# Tuning an antibody Fv against a Nostoc monooxygenase

The target is antibiotic biosynthesis monooxygenase from Nostoc.

Target sequence: MSSKPITVLVSVRTKPGMEEAYKKELMNVLKHVFAEPNLLNFKVNQNPHDPTRFMFYETWADKNDFETAQLNRPYRKPYLKRTKNLLAEPSQWTIWETILSLKTN

Starting Fv, numbered sequentially along each chain: VH: EVQLLESGGGLVQPGGSLRLSCAASGFDFSRSLLSWVRQAPGKGLEWVSAIWINFGVAYYADSVKGRFTISRDNSKNTLYLQMNSLRAEDTAVYYCAKVDIKIQAIAFWGQGTLVTVSS VL: DIQMTQSPSSLSASVGDRVTITCRASQSVSDYLNWYQQKPGKAPKLLIYAANKLQSGVPSRFSGSGSGTDFTLTISSLQPEDFATYYCQQDLYSPLTFGQGTKVEIK

Backbone model:
Amino acid sequence: MSSKPITVLVSVRTKPGMEEAYKKELMNVLKHVFAEPNLLNFKVNQNPHDPTRFMFYETWADKNDFETAQLNRPYRKPYLKRTKNLLAEPSQWTIWETILSLKTN
Amino acid sequence: EVQLLESGGGLVQPGGSLRLSCAASGFDFSRSLLSWVRQAPGKGLEWVSAIWINFGVAYYADSVKGRFTISRDNSKNTLYLQMNSLRAEDTAVYYCAKVDIKIQAIAFWGQGTLVTVSS
Amino acid sequence: DIQMTQSPSSLSASVGDRVTITCRASQSVSDYLNWYQQKPGKAPKLLIYAANKLQSGVPSRFSGSGSGTDFTLTISSLQPEDFATYYCQQDLYSPLTFGQGTKVEIK
């Protein structure tokens, strides 16, 4: 079986006015996430027309590791606790497999 | 190699202000998480402040919130700490420090600059 | 804030001795625990990260162990250059907090 990278899309929506408080907690947890050996890429996006909405574009080397180890890292607990009241709804994520990639530069 | 060189320390009276500088080289400054850590004479280490340079997101210890401001100048690869309303308990050696993201630890330190707050 | 408590506050030892320093966190920090060495007039130097991983360039006589709330730094055979103050530091919770230090002196 080939070990293909996965793409994870995470959708986050803050309560109105909580965007900056959320960014602060996000960057605090990302210190740990950026050290993960199976992380290949991580982008934080904010909707320019609705600043309460964020989307993370993540690429991970191993789906099973992501679903079992990464989501259970101890450093995620303080983040989840501190952001619980900053979010309008629970964050959601979906997993994708890349079937075509083109680099033209 | 990573180099961090602090400057701007000195003697100041209570209520005064001082700005510390940290000249950085040998790494991608803009993509860094940099910190100030202080040590009062004969005492232990105390984390003071940190900033994600490119993002500009800053963190402060409760003991300095509202009085100290961490900032940077990307064009000069320089980190700053503006210290206002200084108190005697702010007397310390102030270290500029860099987190090594791969190991999640402060791994690089400057030699420090002494700030003395005394009448 | 997570309080980090080191024991002992100081100790005297001879070259060649096995030295053990302990660090206790006020709540679990998992393995997000670092150890630093500091000599008088010098900046701290990272020895151990992630509780038990040796930083590049650090001699193998240094080792770390523990997880959760209880951690140990061990120097297997003390050398003249190891007389210094040692600090533990947790990096799971903001703010980052250090232990009060353990001074290792010549007997």
């Amino acid at each position: 079986m080939s070990s293909k990278p996965i793409t994870v899309l995470v959708s986050v929506r803050t309560k109105p006015g909580m965007e900056e408080a959320y960014k602060k907690e996000l960057m605090n947890v990302l210190k740990h996430v950026f050290a993960e050996p199976n992380l290949l890429n991580f982008k934080v996006n904010q909707n320019p027309h609705d600043p309460t909405r964020f989307m993370f574009y993540e690429t991970w080397a191993d789906k099973n590791d992501f679903e079992t180890a990464q989501l259970n890292r101890p450093y995620r607990k303080p983040y989840l606790k501190r952001t619980k009241n900053l979010l309008a709804e629970p964050s959601q994520w979906t997993i994708w497999e890349t079937i075509l990639s083109l680099k033209t530069n | 190699e990573v180099q961090l060189l602090e400057s701007g320390g000195g003697l100041v009276q209570p209520g005064g202000s001082l700005r510390l500088s940290c000249a950085a080289s040998g790494f991608d400054f803009s993509r860094s998480l940099l910190s100030w850590v202080r040590q009062a004479p004969g005492k232990g280490l105390e984390w003071v402040s940190a900033i994600w340079i490119n993002f500009g997101v800053a963190y402060y210890a409760d003991s300095v919130k509202g009085r100290f401001t961490i900032s940077r100048d990307n064009s000069k690869n320089t980190l700053y700490l503006q210290m206002n309303s200084l108190r005697a308990e702010d007397t310390a050696v102030y270290y500029c420090a860099k987190v090594d993201i791969k190991i999640q630890a402060i791994a690089f330190w400057g030699q420090g600059t002494l700030v003395t707050v005394s009448s | 804030d997570i309080q980090m408590t080191q024991s002992p506050s100081s100790l005297s030892a001879s070259v060649g001795d096995r030295v053990t320093i302990t660090c206790r966190a006020s709540q679990s920090v998992s393995d997000y625990l670092n150890w630093y060495q500091q000599k008088p007039g010098k900046a701290p130097k990272l020895l151990i990260y992630a509780a038990n991983k040796l930083q590049s360039g650090v001699p193998s006589r240094f080792s770390g162990s523990g997880s959760g709330t209880d951690f140990t730094l061990t120097i297997s055979s003390l050398q003249p250059e190891d007389f210094a103050t040692y600090y533990c530091q947790q990096d799971l919770y903001s703010p980052l907090t250090f232990g009060q230090g353990t001074k290792v002196e010549i007997k």

All structures and binding effects here are computed predictions, not measurements.

## 1. Light Tyr32Arg + light Asp91Tyr

Problem: How does this pair affect binding strength?

Solution: Predicted binding strength drops sharply, so the starting design remains the template. There, light Tyr32 rests against target His32, Pro74 and Tyr75, while light Asp91 forms a salt bridge with target Lys31 and a backbone hydrogen bond to target His32. The candidate cannot be placed reliably, so its contacts are unknown. Removing an acid and adding a base near a lysine is plausibly unfavorable.

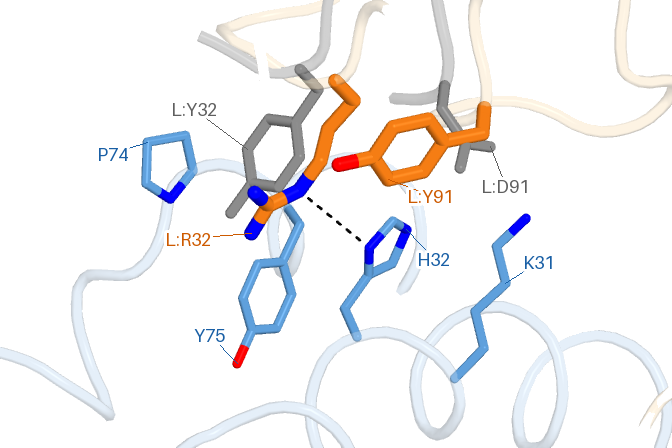
Light Tyr32Arg + light Asp91Tyr, with old side chains gray, new ones orange, and target Lys31, His32, Pro74 and Tyr75 blue. Only one of the repeated predictions is pictured each time, with dashes for its possible hydrogen bonds; the discussion ignores those that don't recur across predictions.

## 2. Heavy Tyr59Leu + light Tyr93Asp

Problem: Is there any binding benefit from these substitutions?

Solution: Yes, a large predicted benefit, and this candidate becomes the template. Heavy Leu59 gives up the tyrosine's hydrogen bonds to the backbone of target Lys24 and Asn28, settling against Lys24 and Met27. Light Asp93 still touches target Pro78 and adds a hydrogen bond to Asn28 and a salt bridge with Arg82. Heavy Phe55 also reaches target Lys23 and Leu26. Both charge pairing and closer hydrophobic packing may contribute.

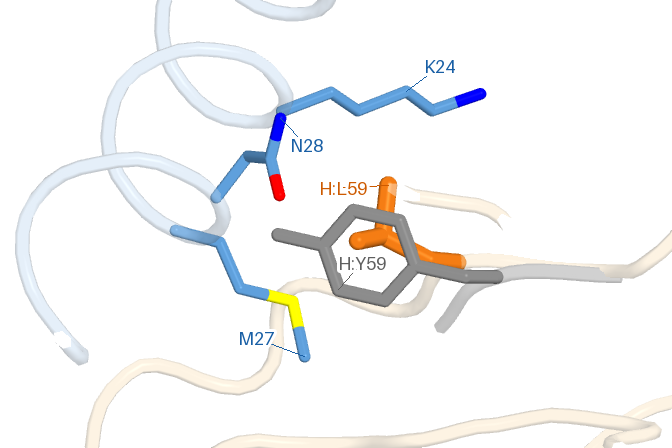
Heavy Tyr59Leu with target Lys24, Met27 and Asn28.

## 3. Heavy Leu33Tyr

Problem: True or false: this substitution would boost affinity.

Solution: True, predicted affinity goes up, and the substitution joins the template. Heavy Leu33 touches only target Lys31, whereas tyrosine also reaches Met27. The longer aromatic side chain probably covers more of this helix face.

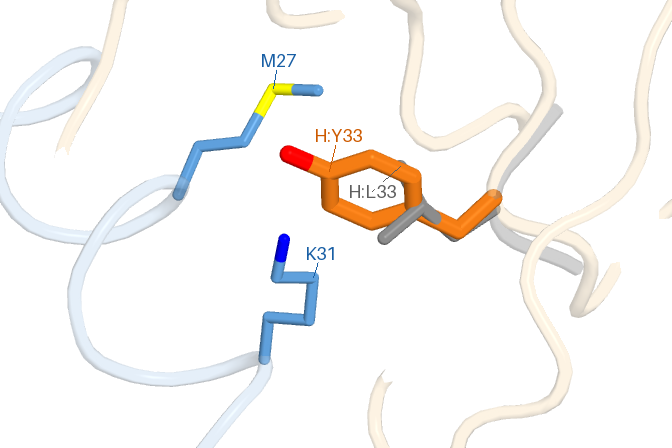
Heavy Leu33Tyr with target Met27 and Lys31.

## 4. Heavy Phe55Gln

Problem: What happens to binding with glutamine here?

Solution: Predicted binding decreases greatly, and the template stands. Heavy Phe55 lies against target Lys23, Leu26 and Met27, but glutamine finds no lasting partner. Heavy Trp52 gains a hydrogen bond to the backbone of target Met27 while losing Leu30. A flexible, polar amide seems a poor replacement for a ring on this hydrophobic patch.

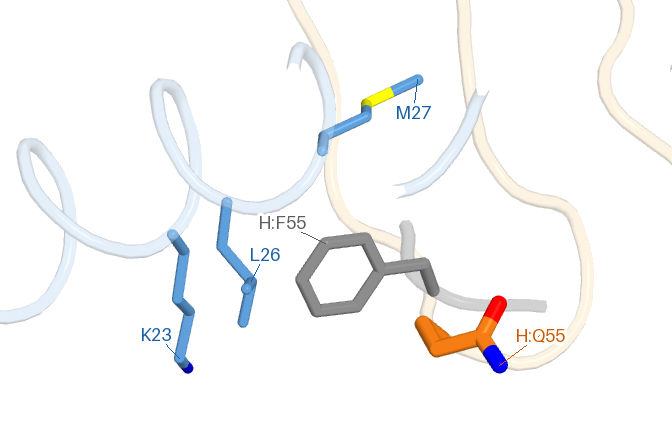
Heavy Phe55Gln with target Lys23, Leu26 and Met27.

## 5. Heavy Tyr33Met + light Tyr32Phe

Problem: How does predicted affinity change with this pair?

Solution: Predicted affinity falls, so neither substitution is kept. Heavy Met33 still meets target Met27 and Lys31, and light Phe32 still meets target His32 and Tyr75. Light Leu92 slips off target Pro74, but such similar contacts do little to explain the decline.

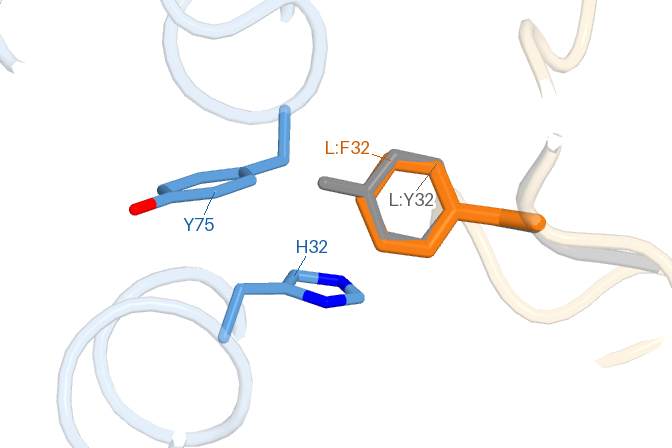
Light Tyr32Phe with target His32 and Tyr75.

## 6. Heavy Leu59Lys + light Asp93Trp

Problem: Is this candidate predicted to strengthen or weaken binding?

Solution: It is predicted to weaken it severely and is set aside. Light Trp93 lies against target Pro78 and Lys81 but forfeits the salt bridge with Arg82. Heavy Lys59 adds a hydrogen bond to target Asn28, yet brings positive charge near Lys24. Both changes plausibly worsen the match to this basic surface.

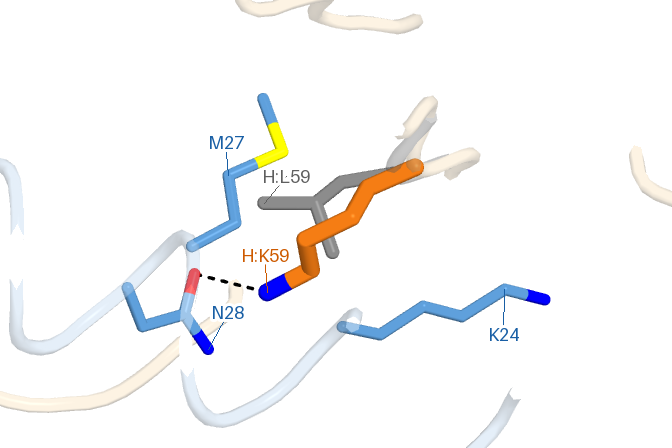
Heavy Leu59Lys with target Lys24, Met27 and Asn28.

## 7. Heavy Val99Tyr + light Ser94Tyr

Problem: What is the impact of these tyrosines on binding strength?

Solution: Predicted binding strength increases, and both enter the template. Light Ser94 only grazes target Asn28. The tyrosine lies against target Asn28 and Arg82, hydrogen-bonds to Glu25, and uses its backbone to bond to Asn28. Heavy Tyr99 touches target Lys31, as valine does. The new contacts suggest a larger role for the light chain, but neither substitution is tested alone here.

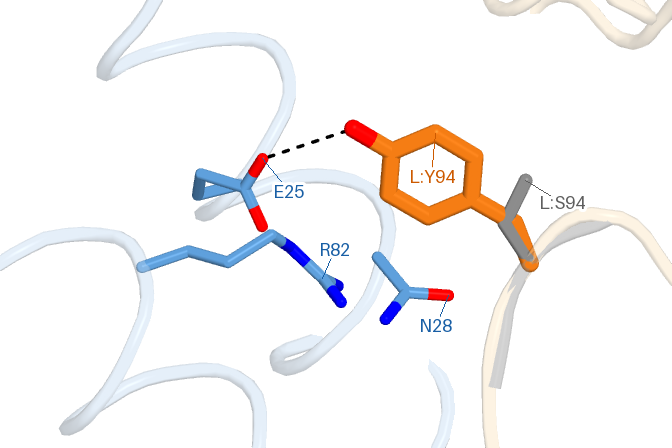
Light Ser94Tyr with target Glu25, Asn28 and Arg82.

## 8. Light Tyr32Gly + light Leu96Ser

Problem: Does binding benefit from these smaller residues?

Solution: No, they are a predicted liability, and the template stays. Light Gly32 has no side chain to lay against target His32 and Tyr75, and light Ser96 loses the leucine's faint touch on target Lys31. The missing ring is the likelier cost, although the pair leaves that open.

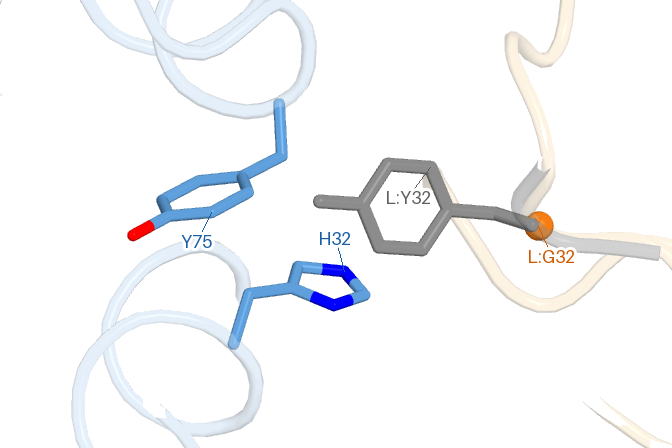
Light Tyr32Gly with target His32 and Tyr75.

## 9. Heavy Val57Leu + light Leu92Phe

Problem: True or false: this pair would raise affinity.

Solution: False; predicted affinity goes far down, and the pair is dropped. Heavy Val57 fits against target Lys23, Lys24 and Met27, while leucine merely brushes Met27. Nearby, heavy Phe55 loses target Lys23 and Leu26. Light Phe92 keeps the leucine's contacts and adds target Pro78, so extra bulk at heavy 57 looks the more likely problem.

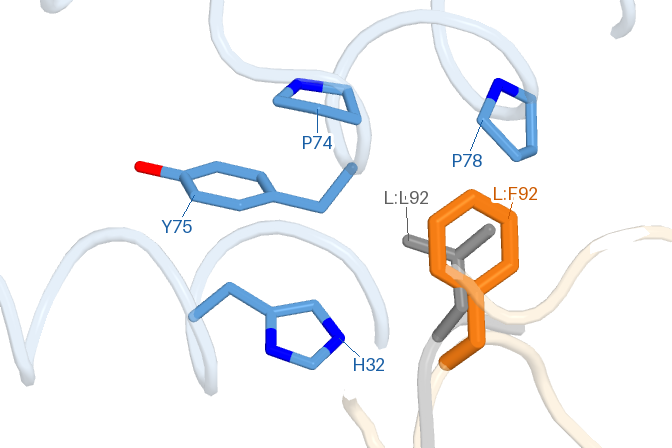
Light Leu92Phe with target His32, Pro74, Tyr75 and Pro78.

## 10. Heavy Ile101Tyr + light Leu92Ile

Problem: What happens to binding if both are introduced?

Solution: Predicted binding decreases, leaving the template unchanged. Heavy Ile101 covers target Phe34 and Ala35, whereas tyrosine meets Lys31 instead. Light Ile92 stays on target Pro74 and Tyr75 but loses its backbone hydrogen bond to His32, perhaps because isoleucine branches close to the main chain. Either loss could matter.

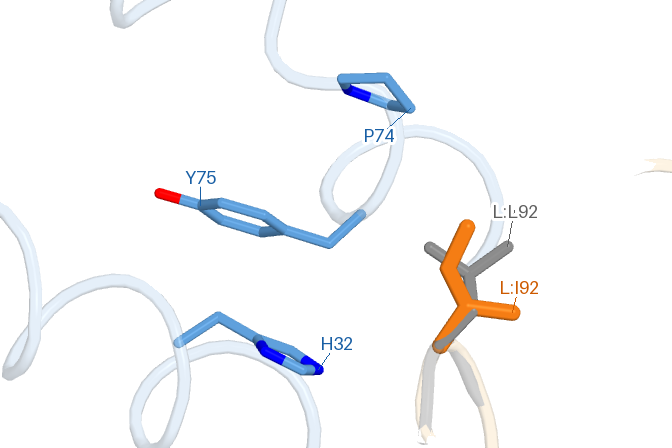
Light Leu92Ile with target His32, Pro74 and Tyr75.

## 11. Heavy Phe55Tyr + light Leu92Phe

Problem: What change in predicted affinity follows from this pair?

Solution: Predicted affinity holds roughly steady, and the template is retained. Heavy Tyr55 keeps a ring on target Lys23 and Met27, trading Leu26 for a hydrogen bond to the Lys23 backbone. Light Phe92 again adds target Pro78. Its apparent harmlessness here further implicates heavy Val57Leu in candidate 9, unless the present substitutions offset each other.

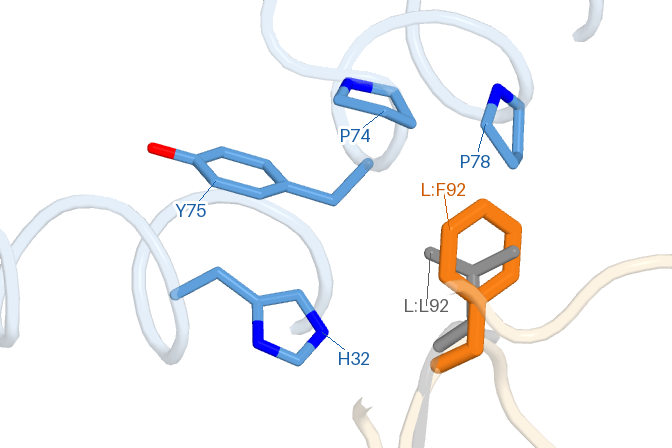
Light Leu92Phe beside target His32, Pro74, Tyr75 and Pro78.

## 12. Heavy Lys102Trp + light Leu92Tyr

Problem: Should this candidate bind more strongly or more weakly?

Solution: It is predicted to bind much more weakly and is not adopted. Heavy 102 only skims target Ala35 with either side chain. Light Tyr92 hydrogen-bonds to the backbone of target Pro74 and touches Pro78, but loses Tyr75 and the bond to His32. Since phenylalanine preserves both, the hydroxyl may pull the loop out of position, though a cost from tryptophan cannot be excluded.

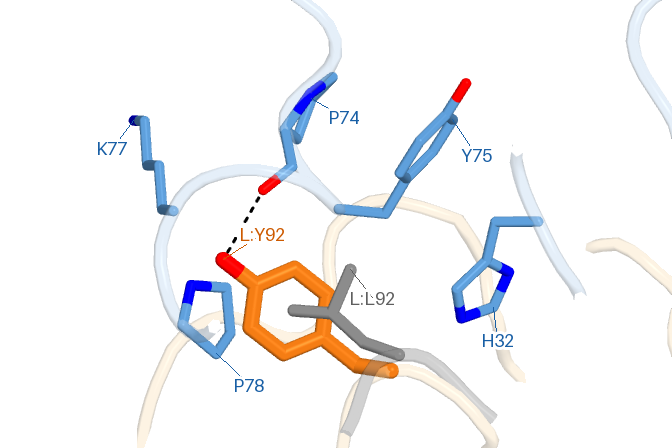
Light Leu92Tyr with target His32, Pro74, Tyr75, Lys77 and Pro78.

## 13. Heavy Tyr33Gln + light Tyr32Trp

Problem: How do these substitutions affect binding strength?

Solution: Predicted binding strength falls steeply, so the template holds. Heavy Gln33 hardly reaches target Met27 and Lys31, which tyrosine covers. Light Trp32 stays on target His32 and Tyr75 and adds a hydrogen bond to the histidine, but light Ser30 and Leu92 both lose target Pro74. Thinner heavy-chain packing and crowding by the larger ring are both plausible causes.

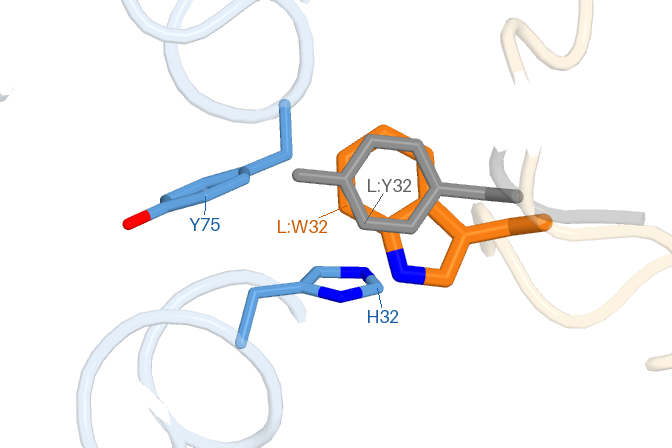
Light Tyr32Trp with target His32 and Tyr75.

## 14. Heavy Leu59Tyr + light Asp93Tyr

Problem: Is there any benefit from tyrosines at these positions in the present template?

Solution: None. They are a large predicted liability and are discarded. Heavy Tyr59 regains its hydrogen bonds to the backbone of target Lys24 and Asn28 but leaves Met27, as does heavy Tyr33. Light Tyr93 keeps target Pro78 while losing Asn28 and the Arg82 salt bridge. This reverses candidate 2 and supports the leucine and aspartate as a pair.

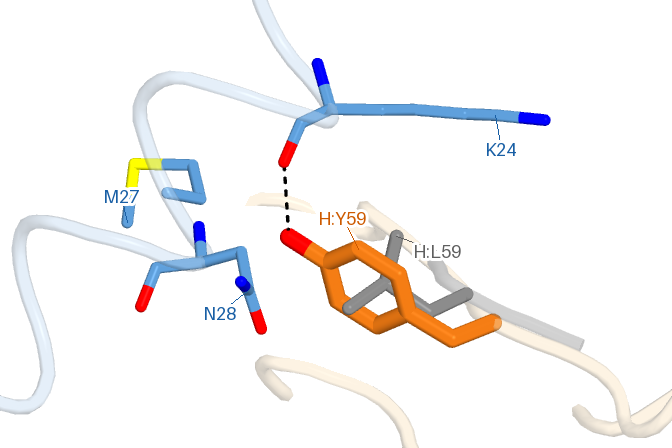
Heavy Leu59Tyr with target Lys24, Met27 and Asn28.

## 15. Heavy Ile51Leu + light Tyr94Leu

Problem: True or false: these leucines would improve affinity.

Solution: False; predicted affinity goes down sharply, and neither is carried forward. Heavy 51 makes only glancing contact with target Met27 either way. Light Leu94 still touches target Asn28 but loses Arg82 and the hydrogen bonds to Glu25 and Asn28. Losing the tyrosine's ring and hydroxyl is the likelier explanation.

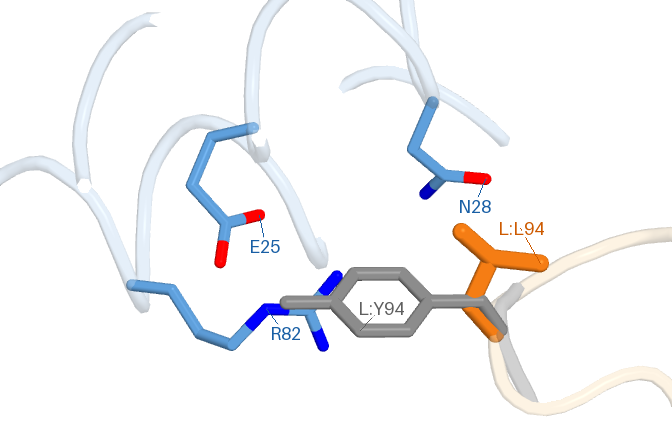
Light Tyr94Leu with target Glu25, Asn28 and Arg82.

## The final design

Candidate 7 is the best overall, with a confidently modelled interface and far better predicted binding than the start. It carries heavy Leu33Tyr + Tyr59Leu + Val99Tyr and light Tyr93Asp + Ser94Tyr.

Final sequence: VH: EVQLLESGGGLVQPGGSLRLSCAASGFDFSRSYLSWVRQAPGKGLEWVSAIWINFGVALYADSVKGRFTISRDNSKNTLYLQMNSLRAEDTAVYYCAKYDIKIQAIAFWGQGTLVTVSS VL: DIQMTQSPSSLSASVGDRVTITCRASQSVSDYLNWYQQKPGKAPKLLIYAANKLQSGVPSRFSGSGSGTDFTLTISSLQPEDFATYYCQQDLDYPLTFGQGTKVEIK

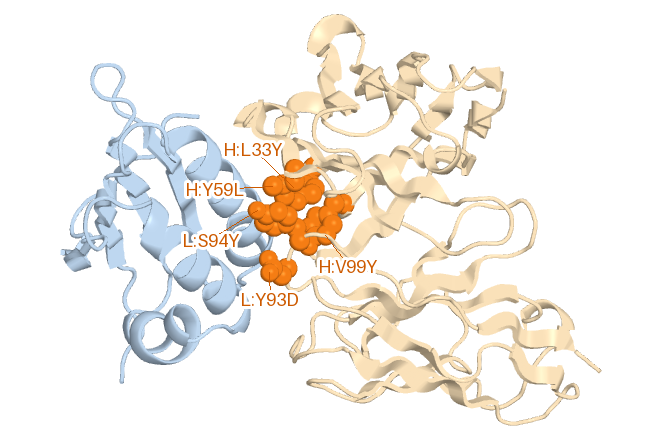
The final complex, with the target pale blue, the binder pale orange, and side chains that differ from the start as orange spheres.

## What this target wants

On the heavy chain, the predictions favor hydrophobic cover along the target helix from Lys23 to Ala35, centered on Met27 and Lys31. That means aromatic rings at heavy 33, 52 and 55, compact valine at 57, leucine at 59 and isoleucine at 101.

On the light chain, they favor acids facing the target's bases: light Asp91 with target Lys31, and light Asp93 with target Arg82. Light Tyr94 supplies a ring and hydrogen bonds around target Glu25 and Asn28, while light Tyr32 and Leu92 cover target His32, Pro74 and Tyr75.

The predictions disfavor candidates that remove those acids, put glutamine in place of the heavy-chain rings, enlarge heavy 57 or replace light Tyr32. An added hydrogen bond often fails to repay lost packing. Only heavy Leu33Tyr and Phe55Gln are tested alone, so the other preferences are inferred from paired substitutions and modelled contacts.